The target was a POTRA domain-containing protein from Tenacibaculum sp. SG-28, possibly a single domain of it: MRLFKNIGITTLLFLISSLLSAQEYNLKLSAKDNLDRQVLKSITHKNKFKTETALLLEFEKIEAILKRKGYFNYQYTTTKNRNTFTYKFTLQKKQT

The starting minibinder had 93 residues: DPLFEFVVLPGGKAEASNKNGVVKIDLKKGIADIRYKDKDYVIELPDEMLEQAKKHPEFTFTVRAKGDNLVLTHTFPEDPDLSVSLQVNVANQ

The predicted pose of the binder on its target:
Amino acid sequence: MRLFKNIGITTLLFLISSLLSAQEYNLKLSAKDNLDRQVLKSITHKNKFKTETALLLEFEKIEAILKRKGYFNYQYTTTKNRNTFTYKFTLQKKQT
Amino acid sequence: DPLFEFVVLPGGKAEASNKNGVVKIDLKKGIADIRYKDKDYVIELPDEMLEQAKKHPEFTFTVRAKGDNLVLTHTFPEDPDLSVSLQVNVANQ
């Protein structure tokens, strides 16, 4: 009886741990303007991450690429829903 | 560490004032007026913020400074796994 209880508890804890370790963070880029979407599609990036920190670091790289392309006054929204981060851009490319 | 943090109730208008300045929200007009460091900013709220505000008639609004940006965030007590934020560059331009 106690041996089977201990095995059951260990199996349940393992299942819970496996679910927690399977969590993935997802990065999505979008834009309303078709031209802005094409600019975003030209940026190679990772879209799945084991940690939120890794996702945020990848997003910083995406922003750096946008600035190198001449987009300094862009706006974006971030919708965080669980582990999915959706960034919707308005690039507003402007002449200096 | 937020410059402003306050609850927006049904009716779609709210205002907060503190040592950092003033924030006024008008969801009908879709704007946030922010006075910060003696400068005035008129920020258009994006559709996804307005859409979520319609689904959640009460939400917490925060404003944070991040480098040369202001970060405006909606959080929802009824859905803590959801947030929507807007990052706007406010460098002296």

The site centred on a target strand running from Q75 to N81. Binder strand 8 paired with it, with S83, S85 and Q87 making backbone hydrogen bonds to target K80, T78 and Y76, respectively. Nearby, binder E48 in helix 1 formed a salt bridge with target K88. All structures and binding effects described here came from computation, not experiment. Each design was built on the template, the best sequence so far, and compared with it.

The first design, V84->H/L86->F, changed strand 8, where V84 grazed target T78 and T79 and L86 rested on target T77. Predicted binding was greatly reduced. No reliable complex emerged, perhaps because the larger rings crowded the paired strands.

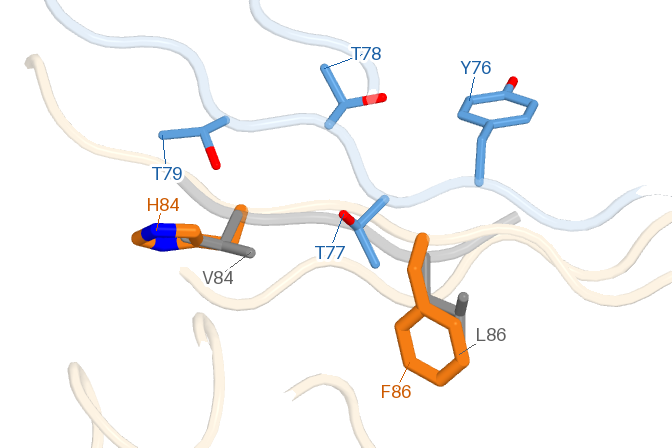
V84->H/L86->F near target Y76 to T79, with old side chains gray, new ones orange and target residues blue. Throughout, dashed lines are the polar contacts of just the one model drawn; the discussion ignores those that don't recur across predictions.

In A14->R/P46->S, both replacements fell in loops: A14 had no lasting target contact, while P46 lay against target T77. Predicted affinity increased, and this became the template. S46 kept the packing and hydrogen-bonded to T77, while binder E48 lost its own bond to that threonine. R14 made no stable contact, so the serine hydroxyl was a plausible but unisolated cause.

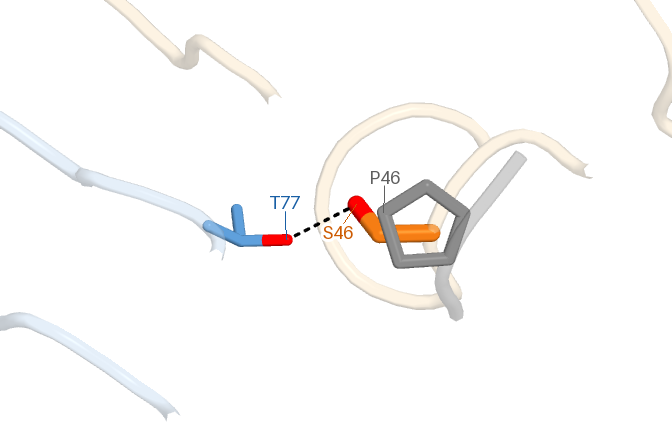
P46->S beside target T77.

D81->E/S83->D altered loop residue D81, which held target R82 through a backbone bond, packing and a salt bridge, and S83, the backbone partner of target K80. The pair was predicted to be very harmful. The binder could not be placed confidently, suggesting that local geometry mattered more than extra negative charge near these basic residues.

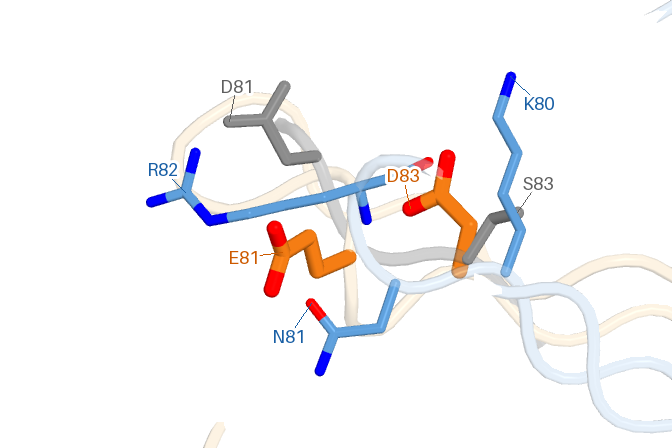
D81->E/S83->D laid onto the template's pose, with target K80, N81 and R82.

Next came E48->K/L82->D/V84->L. E48 had paired with target K88, L82 had packed against target N81, and V84 had brushed target T77 to T79. Predicted affinity decreased sharply, and no dependable pose remained. Lysine may have repelled K88, and aspartate may have spoiled the packing at position 82.

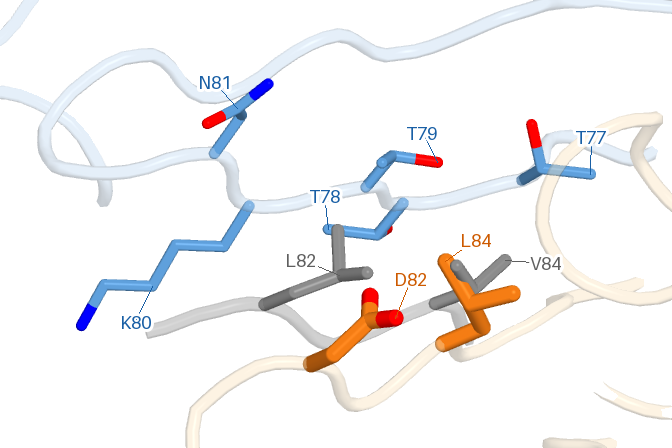
L82->D/V84->L along target T77 to N81.

S85->E/Q87->H replaced the backbone partners of target T78 and Y76; Q87 also packed against Y76 and made a further hydrogen bond to it. This design was expected to be a weaker binder. Those contacts survived and E85 gained a salt bridge to target K80, but binder E48 let go of target K88, apparently a poor trade.

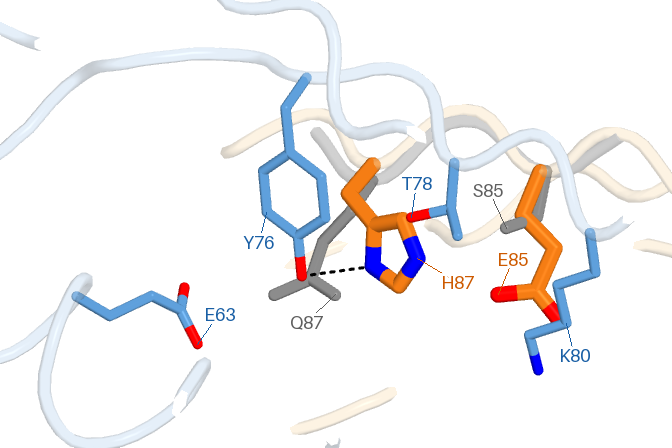
S85->E/Q87->H with target E63, Y76, T78 and K80.

V84->A/Q87->Y changed the valine skimming target T77 to T79 and the glutamine bonded to target Y76. Predicted binding was much reduced. Y87 still leaned on Y76 but made no hydrogen bonds to it, A84 only grazed T78, and binder L82 left target N81. The strand pairing had probably loosened.

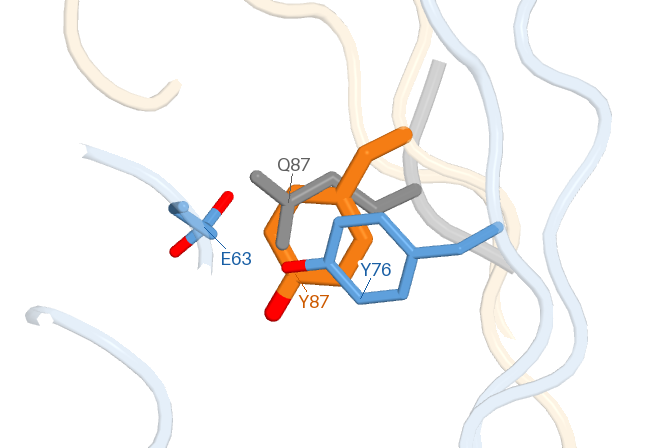
Q87->Y near target E63 and Y76.

With E48->Y/L82->M/V84->S, the residues replaced were the partners of target K88 and N81 and the lightly touching valine. The result was expected to be a far weaker binder. The pose shifted, the new residues made only glancing contacts, and binder D81 lost its backbone bond to target R82. Removing the K88 salt bridge may have contributed.

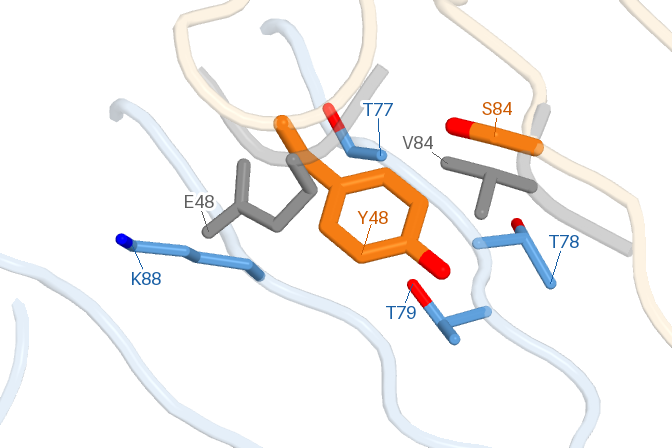
E48->Y/V84->S with target T77, T78, T79 and K88.

L9->K/P57->K involved two loop residues with no persistent target contact. The replacements were predicted to be helpful and joined the template. Neither lysine engaged the target steadily, so the contacts did not explain the gain.

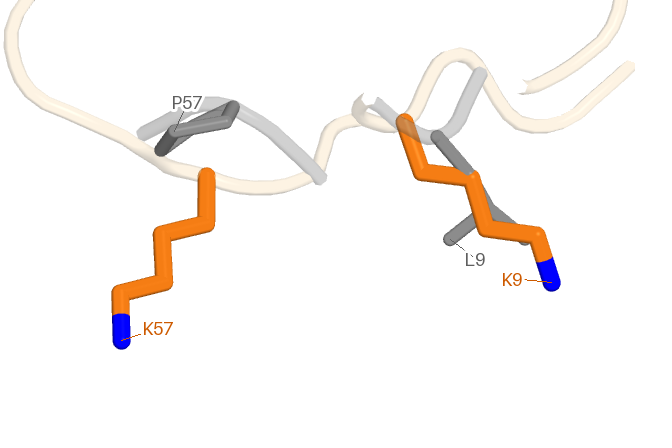
L9->K/P57->K, with no target residue close enough to draw.

E48->S/L82->E exchanged the side chains lying against target K88 and N81. A large decrease in predicted affinity followed. The binder moved, leaving both new residues in faint contact, while S46 lost target T77 and binder D47 lost a salt bridge to target K32. The original pair probably helped hold the binder in position.

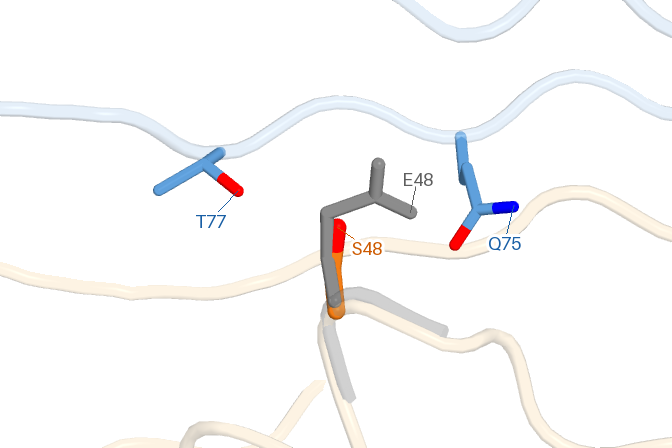
E48->S near target Q75 and T77, with the old binder laid onto the new pose.

In E48->D/L86->F, the acid paired with target K88 was shortened, and a leucine now only brushing target Q75 to T77 was enlarged. Predicted binding was reduced. D48 kept the salt bridge without the packing, and binder S46 stopped packing against T77. F86 settled against Q75 and Y76, which apparently did not compensate.

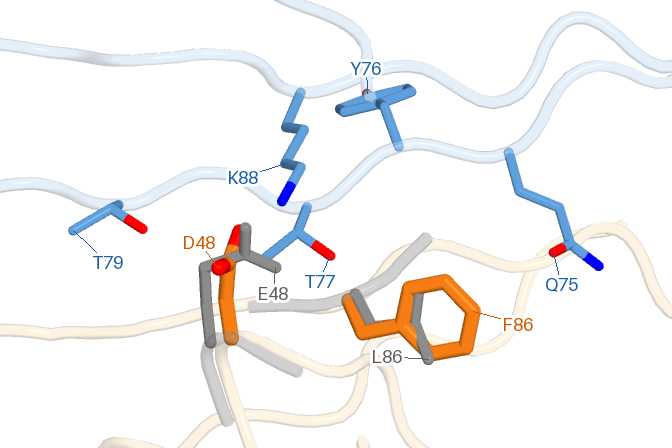
E48->D/L86->F with target Q75, Y76, T77, T79 and K88.

E48->S/S83->D/N89->Y changed the partners of target K88 and K80, plus a strand 8 asparagine that grazed target F72 and N73. The combination was predicted to be very harmful. Y89 packed against F72 and hydrogen-bonded to N73, but S48 no longer reached K88. The backbone of D83 bonded to target T78 instead of K80, suggesting that the strands had slipped out of register.

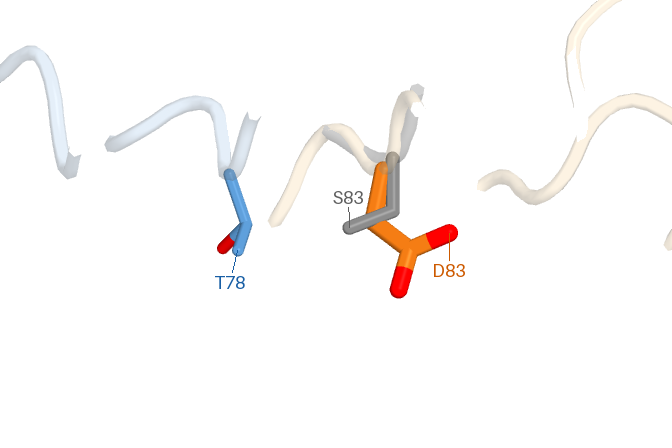
S83->D beside target T78, with the old binder laid onto the new pose.

E48->A/L82->Y also replaced the residues meeting target K88 and N81. Predicted affinity decreased steeply. Y82 packed against target T79 and N81, whereas A48 merely skimmed target T77 and T79. Alanine cannot form a salt bridge, and that loss may have outweighed the added aromatic contact.

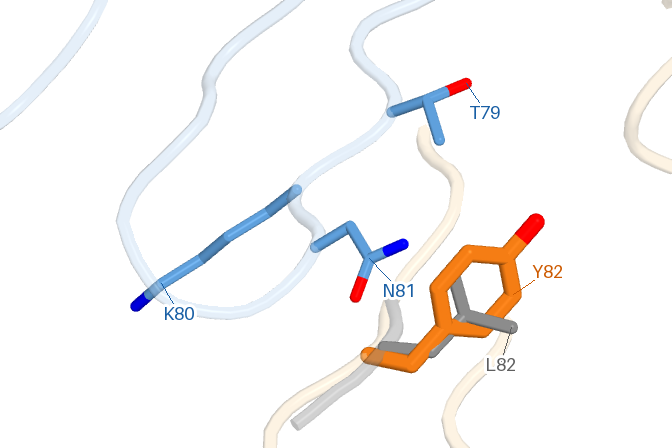
L82->Y with target T79, K80 and N81.

Before D47->E/Q87->L, D47 in helix 1 paired with target K32 and Q87 bonded to target Y76. The replacements were predicted to be harmless, with no clear gain, and the template stayed. E47 switched its salt bridge to target K88, while L87 kept the backbone bond and packing with Y76. The glutamine's additional hydrogen bond therefore seemed dispensable.

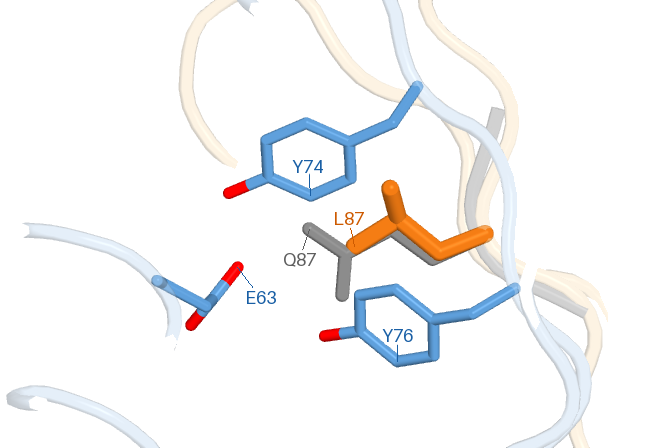
Q87->L near target E63, Y74 and Y76.

L86->G/N92->E altered two light contacts, with target Q75 to T77 from the strand and with target N73 from the following loop. Predicted binding was severely reduced, and no trustworthy complex was found. Glycine favors flexibility and may have destabilized strand 8, though its effect was not separated from that of E92.

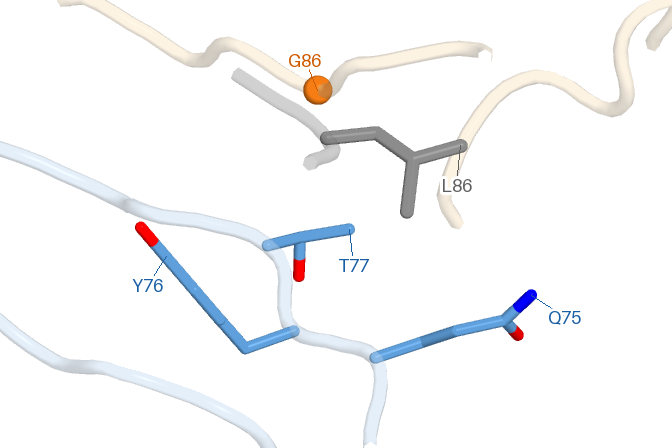
L86->G beside target Q75, Y76 and T77.

L82->M/L86->F/N89->S lay wholly in strand 8, where L82 rested on target N81, L86 brushed target Q75 to T77, and N89 grazed target F72 and N73. It was expected to be a much weaker binder. F86 again packed against Q75 and Y76, but M82 touched the target only lightly, S89 lost steady contact, and binder V88 came off Q75. Both ends of the strand had probably loosened.

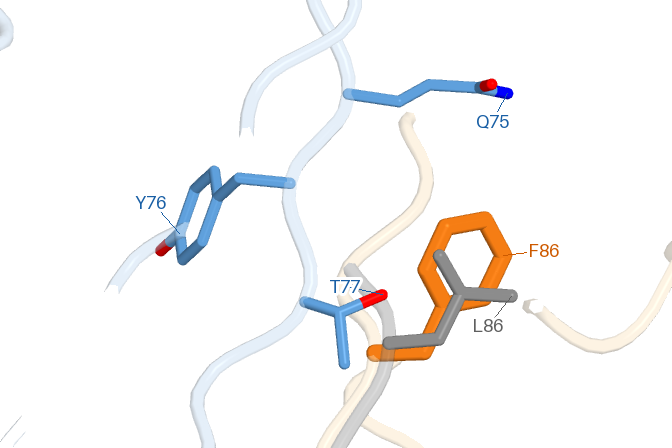
L86->F with target Q75, Y76 and T77.

D1->G/H74->F/Q87->T combined replacements at the N-terminus and in strand 7, neither in regular target contact, with one at the partner of target Y76. Predicted binding was improved, and the design became the template. T87 retained the backbone bond and packing without the extra hydrogen bond, while G1 and F74 made no lasting contact. Threonine's preference for strands may have helped, but no replacement could be credited alone.

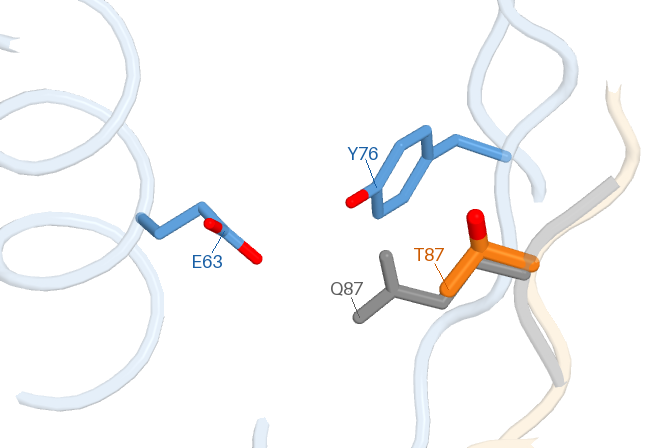
Q87->T near target E63 and Y76.

F6->L/V22->I changed residues in strands 1 and 3 that had no steady hold on the target. Predicted binding was essentially unchanged, so the template was kept. The new residues also stayed off the interface, where conservative hydrophobic swaps were presumably tolerated.

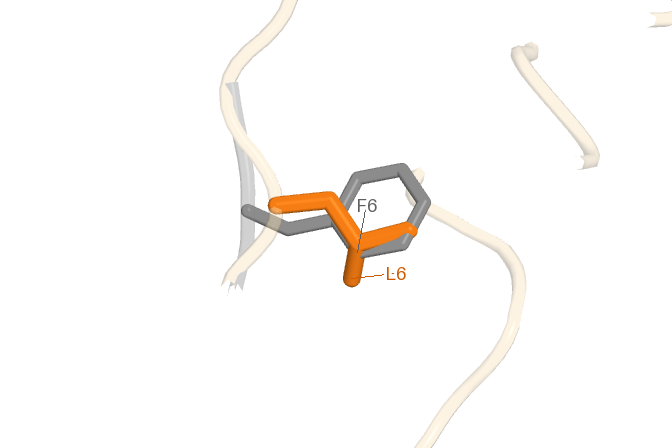
F6->L, with no target residue near enough to show.

The best design overall carried D1->G/L9->K/A14->R/P46->S/P57->K/H74->F/Q87->T. Its interface was modelled confidently, and it was expected to be a far stronger binder than the start: GPLFEFVVKPGGKREASNKNGVVKIDLKKGIADIRYKDKDYVIELSDEMLEQAKKHKEFTFTVRAKGDNLVLTFTFPEDPDLSVSLTVNVANQ

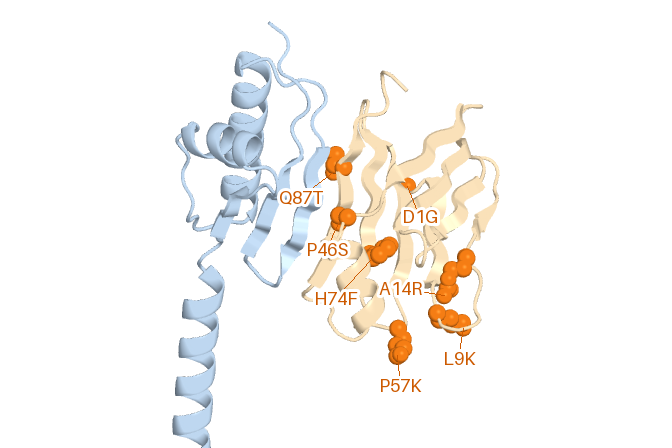
The final complex, with the target pale blue, the binder pale orange and side chains differing from the start as orange spheres.

Above all, the predictions favored an intact strand pairing, with binder positions 81, 83, 85 and 87 bonded through the backbone to target R82, K80, T78 and Y76. The preferred side chains were aspartate at 81, serine at 83 and 85, and the aliphatic L82, V84 and L86 between them, with V88 against target Q75. Position 87 accepted glutamine, leucine or threonine. Beside the strand, the favored arrangement had a small hydroxyl at 46 for target T77, an acid at 47 near the target's lysines, and glutamate at 48 for target K88.

The predictions disfavored designs that replaced E48, put acids at 82, 83 or 85, placed glycine at 86, or added aromatic rings to strand 8, even when new contacts appeared. Because replacements always came in groups, these preferences were patterns across designs and not isolated effects.